The target is a GrlR family regulatory protein from Alcaligenaceae, or possibly one domain of it. Its binding site lies mostly on β-strands, with adjoining loops, and faces a helical, 63-residue minibinder.

Target sequence: MSIEALWSVTFVSTTGKQLTAGNGVIVLETGRILGGDSAFTYVGHYKYDPRADQISASLRIRKYGETDMQSVFGPMYDFELELVGKQLSHDTIRLEGHIKDRPQLQIVIAAQRQAELP

Starting binder: SNLEFNVVELEAQISIAERHLEQNPDDEELVEETREFIDTLKSQLKILERRFPDYFARRRRRQ

The predicted pose of the binder on its target:
Amino acid sequence: MSIEALWSVTFVSTTGKQLTAGNGVIVLETGRILGGDSAFTYVGHYKYDPRADQISASLRIRKYGETDMQSVFGPMYDFELELVGKQLSHDTIRLEGHIKDRPQLQIVIAAQRQAELP
Amino acid sequence: SNLEFNVVELEAQISIAERHLEQNPDDEELVEETREFIDTLKSQLKILERRFPDYFARRRRRQ
Repeated sequence: MSIEALWSVTFVSTTGKQLTAGNGVIVLETGRILGGDSAFTYVGHYKYDPRADQISASLRIRKYGETDMQSVFGPMYDFELELVGKQLSHDTIRLEGHIKDRPQLQIVIAAQRQAELP
Repeated sequence: SNLEFNVVELEAQISIAERHLEQNPDDEELVEETREFIDTLKSQLKILERRFPDYFARRRRRQ
């Protein structure tokens, strides 16, 4: 299953006592992750370990807009995610993880293939 | 497919909600609200299973 594509993502995390969700798009190509949403950019790397059948990823999330929008972790505007997961089918990936050095700030991400790369 | 993604998304929400319970076991109001939310999500999965039984049968075989 080729992982390289344009993907839409839905992610859910905790913000103190509440659950929050968000959406965005990413491109996966050549071990690179590039994407964003209306308020944040996503830039990072992924790799696949065939022995564990596991995707690992590191992703930097940074606010770029002038809106009052917060991240799914609340008033955090520049942070790094450490993620692991699997491609479940040709069209679906699931990742989970946390903010680097903040393992209590957890996130789960579901991704759906939207387009092949040009 | 859209069905597979909807199922995976529901499972992701249940997973993070269950971790939320684990992190806050002594907050009785939060626990009650979160369990009700989880029950709602699980009911939505049951609706999908009734509507698409062949998909869920195939999914169990892949496990």

All structures and outcomes here are model predictions, untested by experiment. Each round mutates the binder and compares it with the running best, initially the starting design.

## Round 1

Q: In the binder's first helix, Glu4 hydrogen-bonds to target Ser89 and Thr92, while Phe5 rests on target Ala110, Ala111 and Gln112. Is p.Glu4Val + p.Phe5Gln likely to gain or lose affinity?

A: Likely to lose it. No reliable binding mode emerges. Losing either the hydrogen-bonding carboxylate or the aromatic ring could be responsible.

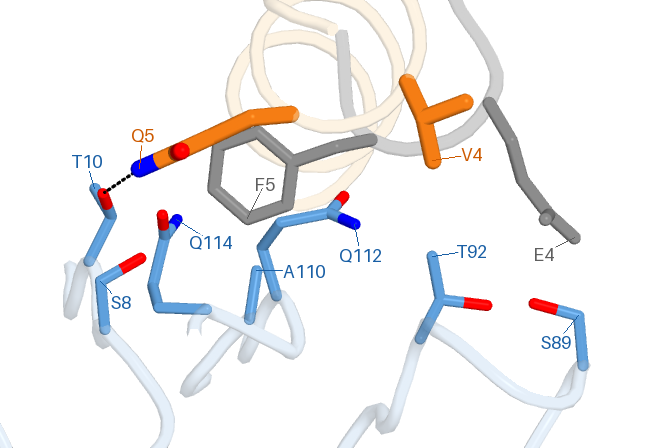
p.Glu4Val + p.Phe5Gln near target Ser89, Thr92, Ala110 and Gln112, with old side chains gray, new ones orange and target residues blue. In every panel, a dashed line is a polar contact in that particular model; the description keeps to bonds found in a majority of the models.

## Round 2

Q: Binder Gln13, in the first helix, grazes target Val12. How does p.Gln13Lys change binding?

A: It boosts predicted binding and joins the running best. Lys13 packs against target Val12, probably through its long hydrocarbon stem. Binder Ile16 gains contact with target Thr14, although binder His20 and Gln23 lose hydrogen bonds to the target backbone.

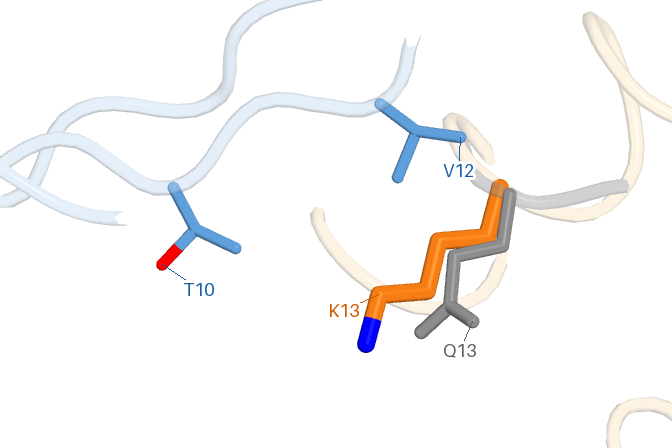
p.Gln13Lys beside target Thr10 and Val12.

## Round 3

Q: Binder Ala12, in the first helix, sits against target Arg94 and Val108. p.Ala12Tyr: keep or toss?

A: Toss; predicted binding worsens sharply, and the model cannot place the binder with confidence. The helix probably lies too close to the strands here to admit a ring.

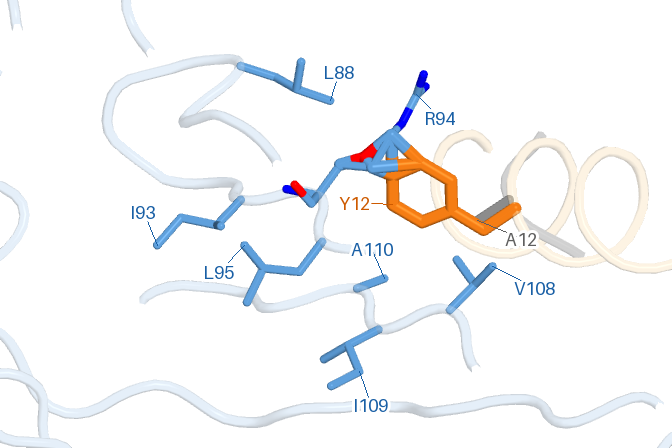
p.Ala12Tyr with target Arg94, Val108 and Ala110.

## Round 4

Q: Binder Gln23, late in the first helix, just brushes target Gln106. Will the target be bound less tightly after p.Gln23Ala?

A: No, about equally tightly in the prediction, so the running best stands. Ala23 makes no lasting contact, while binder His20 regains its hydrogen bond to the backbone of target Lys17. The glutamine seems to contribute little.

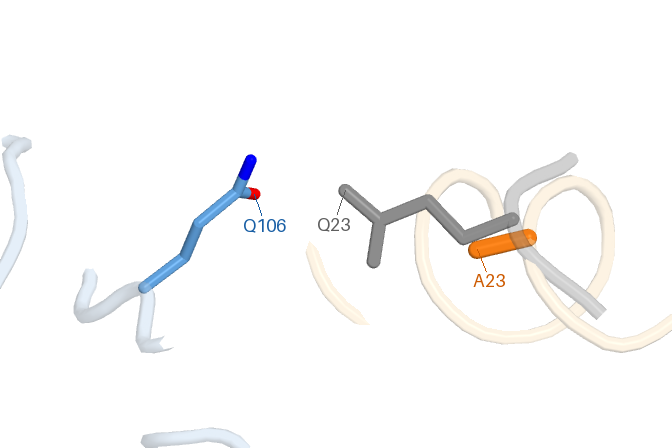
p.Gln23Ala near target Gln106.

## Round 5

Q: Binder Phe5 covers target Ala110, Ala111 and Gln112, and binder Phe37, in the second helix, meets target Leu19. How does p.Phe5Asp + p.Phe37Trp compare with the running best?

A: Its predicted affinity falls far short, with no trustworthy pose. Burying a charge against alanines is probably costly, though the larger tryptophan may also interfere.

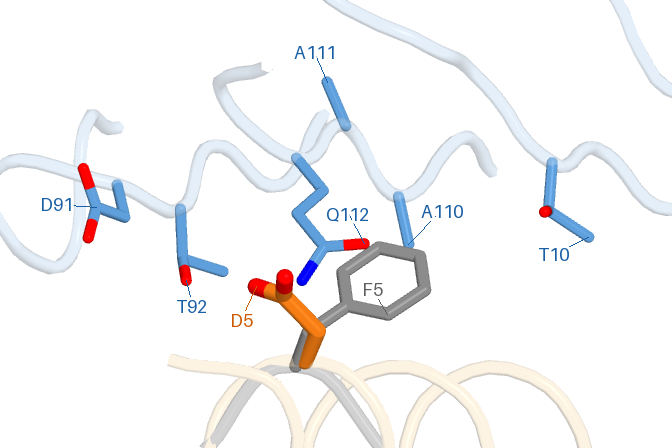
p.Phe5Asp, laid onto the earlier design's pose, near target Ala110, Ala111 and Gln112.

## Round 6

Q: Binder Glu11, in the first helix, skims target Arg94, and neighbouring Ala12 packs against target Arg94 and Val108. Does binding go down after p.Glu11His + p.Ala12Leu?

A: Yes, predicted binding drops steeply, and the binder's placement becomes uncertain. Crowding at position 12 would fit round 3, but removing an acid near the arginine could also matter.

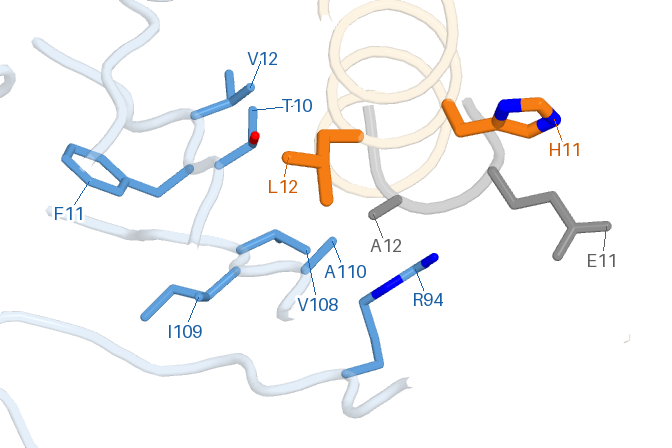
p.Glu11His + p.Ala12Leu near target Val12, Arg94 and Val108.

## Round 7

Q: Binder Phe5 lies over target Ala110, Ala111 and Gln112. Is p.Phe5Leu likely to gain or lose affinity?

A: Likely to lose a great deal; no convincing complex forms. This mutation isolates position 5 and suggests that hydrophobicity alone is insufficient: the patch seems to need a broad, flat ring.

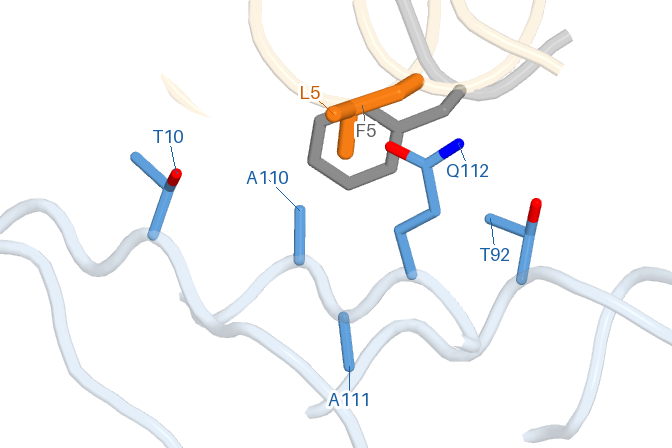
p.Phe5Leu with target Ala110, Ala111 and Gln112.

## Round 8

Q: Binder Ile16, in the first helix, nestles among target Val12, Ser13, Thr14, Gln106, Ile107 and Val108. What does p.Ile16Tyr do to binding?

A: It erodes predicted binding. Tyr16 keeps most of that packing, reaches target Leu19 and hydrogen-bonds to target Thr14 and Gln106. However, binder Ala12 loses contact with target Val108, and binder Glu4 its hydrogen bond to target Thr92. The ring may nudge the helix out of position.

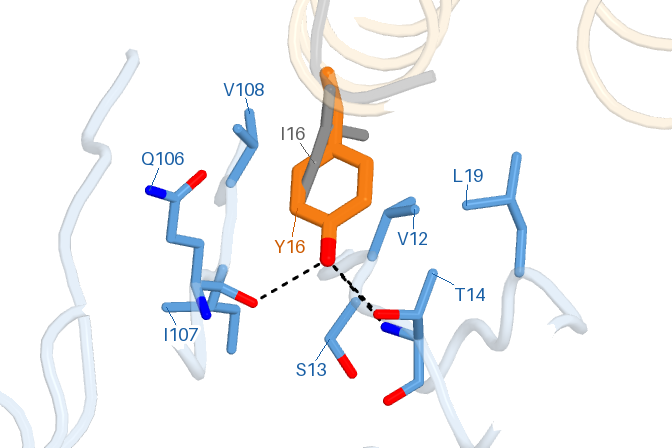
p.Ile16Tyr among target Val12, Thr14, Leu19, Gln106 and Val108.

## Round 9

Q: Binder Glu9, in the first helix, leans on target Thr10, and binder Leu30, in the second, on target Lys17. p.Glu9Val + p.Leu30Val: keep or toss?

A: Keep both; predicted binding improves greatly. Each valine retains its predecessor's partner. Binder Ile16 and Ala17 now pack on target Leu19, though binder Ser15 loses its hydrogen bond to target Arg94. Valine may suit the threonine's methyl group better than a charged side chain does, but neither mutation is tested alone.

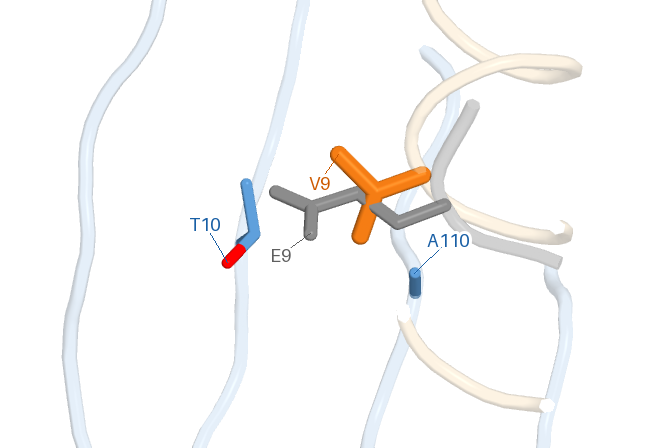
p.Glu9Val near target Thr10 and Ala110.

## Round 10

Q: Binder Ala17, in the first helix, touches target Leu19, while binder Glu33, in the second, grazes target Gln18. Will the target be bound less tightly after p.Ala17Ile + p.Glu33Lys?

A: Yes, less tightly, the model predicts. Ile17 still meets target Leu19, but binder Ile16 no longer does, and Lys33 finds no steady partner. Isoleucine may crowd its neighbour, although the charge reversal could also contribute.

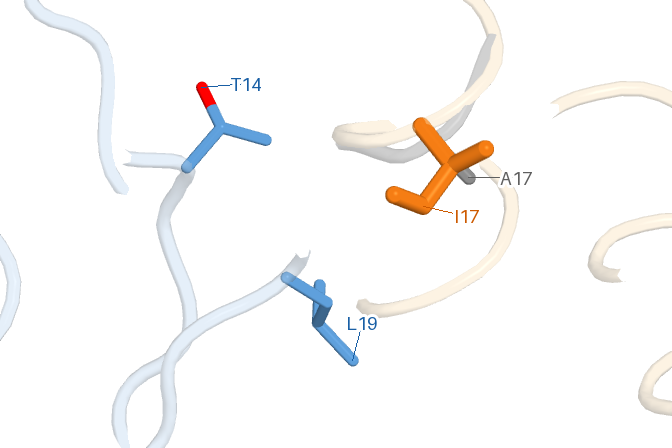
p.Ala17Ile beside target Thr14 and Leu19.

## Round 11

Q: Binder Ser1, in the N-terminal loop, only brushes target Asp91 and Gln112. How does p.Ser1Met compare with the running best?

A: It matches closely in predicted affinity and is not adopted. Met1 makes no persistent contact, probably because this end is exposed. Binder Asn2 gains packing on target Gln112, while binder Val8 leaves target Leu88.

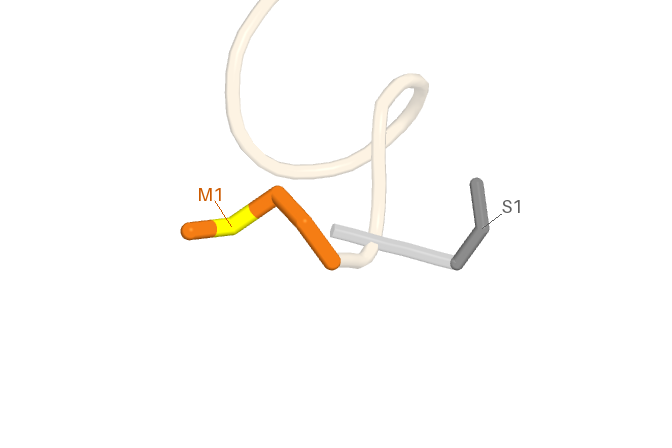
p.Ser1Met, with the old binder laid onto the new pose and no target residue close enough to draw.

## Round 12

Q: Binder Ser1 skims target Asp91 and Gln112. Binder His20, in the first helix, packs against target Thr14, Lys17 and Leu19 and hydrogen-bonds to that lysine's backbone. Does binding go down after p.Ser1Met + p.His20Leu?

A: No, predicted binding goes up, and both mutations are carried forward. Met1 again has no steady partner, and Leu20 retains only target Lys17. Binder Asn2 replaces Glu4 in hydrogen-bonding to target Thr92, and binder Val8 shifts toward target Ala110. Since Met1 alone changes little, leucine probably supplies the gain, perhaps by suiting the lysine's hydrocarbon stem and favouring the helix.

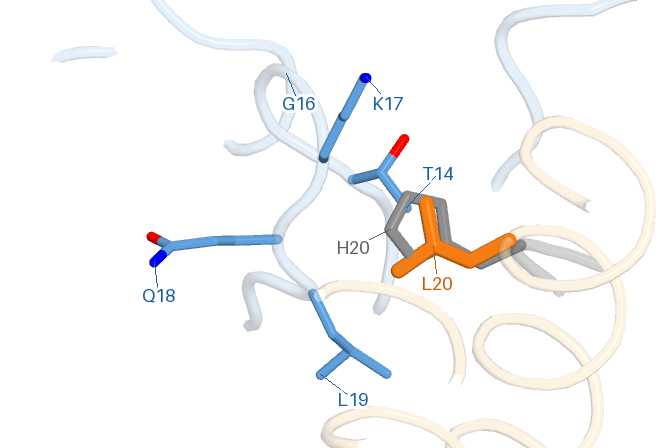
p.His20Leu near target Thr14, Lys17 and Leu19.

## Round 13

Q: Binder Ala17 now makes only glancing contact with target Leu19. Is p.Ala17Asn likely to gain or lose affinity?

A: Likely to lose it. Asn17 engages that leucine no better, and binder Val8 slips off target Ala110. The contacts explain little; alanine's smaller size and stronger helix preference may matter, consistent with round 10.

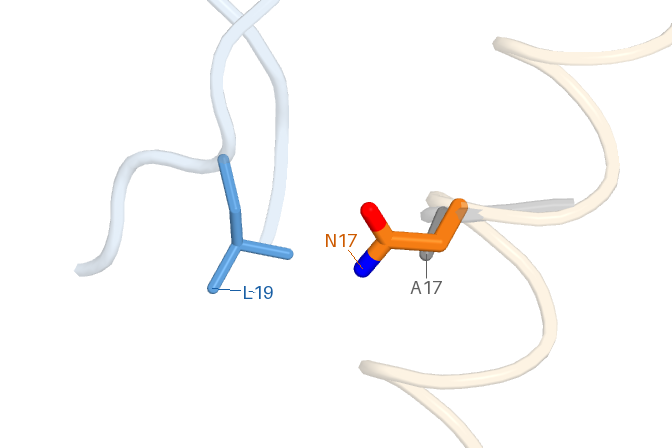
p.Ala17Asn beside target Leu19.

## Round 14

Q: Binder Ala12 rests on target Val108, and binder Asp27, in the loop between helices, forms a salt bridge with target Lys17. How does p.Ala12Val + p.Asp27Ala change binding?

A: It weakens predicted binding. The new valine touches target Arg94 and Val108, but binder Val8 leaves target Arg94 and Ala110 for Leu88 and Thr92. Ala27 cannot form the salt bridge. Added bulk, the missing charge pair, or both could be responsible.

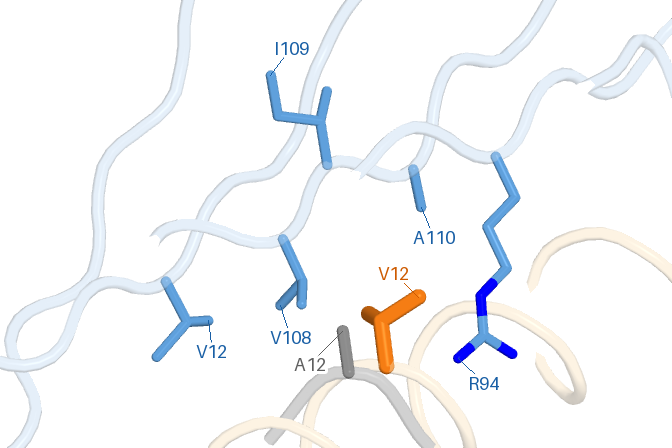
p.Ala12Val with target Val12, Arg94 and Val108.

## Round 15

Q: Binder Val8, in the first helix, packs against target Arg94 and Ala110, and binder Leu20 against target Lys17. p.Val8Ile + p.Leu20Val: keep or toss?

A: Toss; predicted binding worsens. Ile8 additionally reaches target Leu88 and Thr92, but Val20 hardly meets target Thr14 or Lys17. Valine may be too short there, though the two effects cannot be separated.

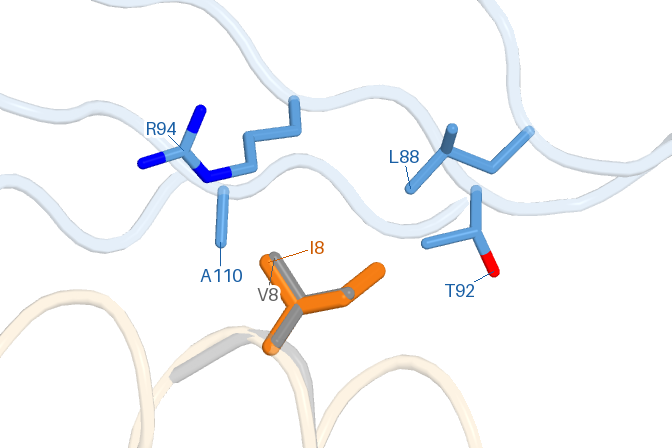
p.Val8Ile among target Leu88, Thr92, Arg94 and Ala110.

## Round 16

Q: Binder Ser15, in the first helix, grazes target Arg94 and Val108. Binder Ile16 fits among target Val12, Ser13, Leu19, Gln106, Ile107 and Val108. Will the target be bound less tightly after p.Ser15Glu + p.Ile16Arg?

A: Yes, weaker binding is predicted. Glu15 forms a salt bridge with target Arg94, and Arg16 hydrogen-bonds to target Gln106, but packing on target Ser13, Ile107 and Val108 disappears. As in round 8, new polar bonds may not compensate for isoleucine's snug fit.

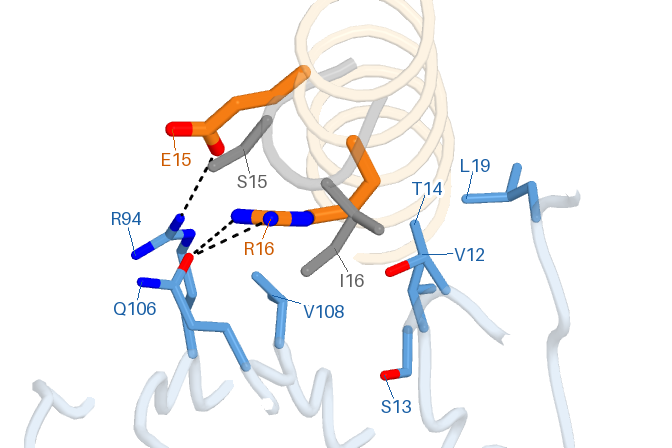
p.Ser15Glu + p.Ile16Arg near target Val12, Arg94, Gln106 and Val108.

## Round 17

Q: Binder Glu4 packs against target Thr92, and binder Phe37 against target Leu19. How does p.Glu4His + p.Phe37Ile compare with the running best?

A: It falls far short in predicted affinity. His4 touches target Leu88 and Thr92, Ile37 scarcely reaches target Leu19, and binder Val8 loses target Ala110. Loosening the second helix's hold may be costly, but histidine could share the blame.

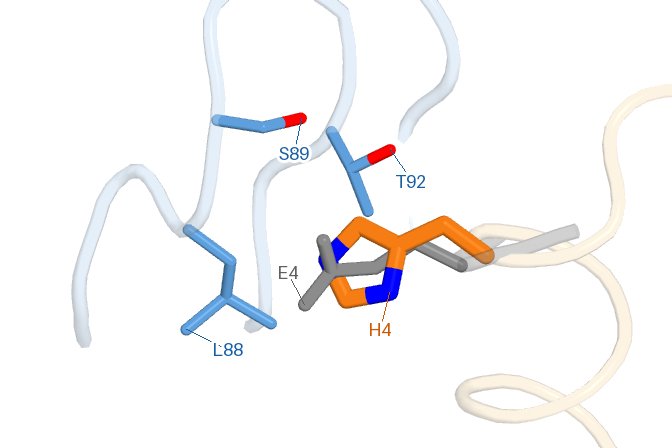
p.Glu4His near target Leu88, Ser89 and Thr92.

## What the target wants

The overall best comes from round 12 and carries p.Ser1Met + p.Glu9Val + p.Gln13Lys + p.His20Leu + p.Leu30Val. Its interface is modelled with confidence, and its predicted binding far exceeds the starting design's.

Final binder: MNLEFNVVVLEAKISIAERLLEQNPDDEEVVEETREFIDTLKSQLKILERRFPDYFARRRRRQ

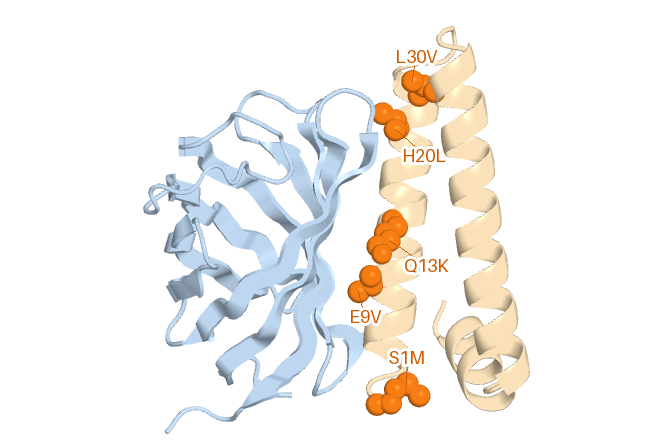
The final complex, with the target pale blue, the binder pale orange and side chains that differ from the start as orange spheres.

The predictions favour a first helix lying close against the target's strands. The clearest preferences are for aromatic Phe5 over target Ala110 to Gln112, small Ala12 against target Val108, and branched, nonpolar Ile16 among target Val12, Leu19 and Val108. They also favour Lys13 on target Val12, Leu20 on target Lys17, and compact Ala17.

The valines at binder positions 9 and 30 are favoured as a pair. Binder Glu4, Val8, Asp27 and Phe37 seem worth retaining, although each is only changed alongside another residue. Binder positions 1 and 23 appear tolerant.

The predictions argue against removing the ring at binder position 5, enlarging positions 12 or 17, and placing bulky or charged side chains at position 16, even when these add hydrogen bonds.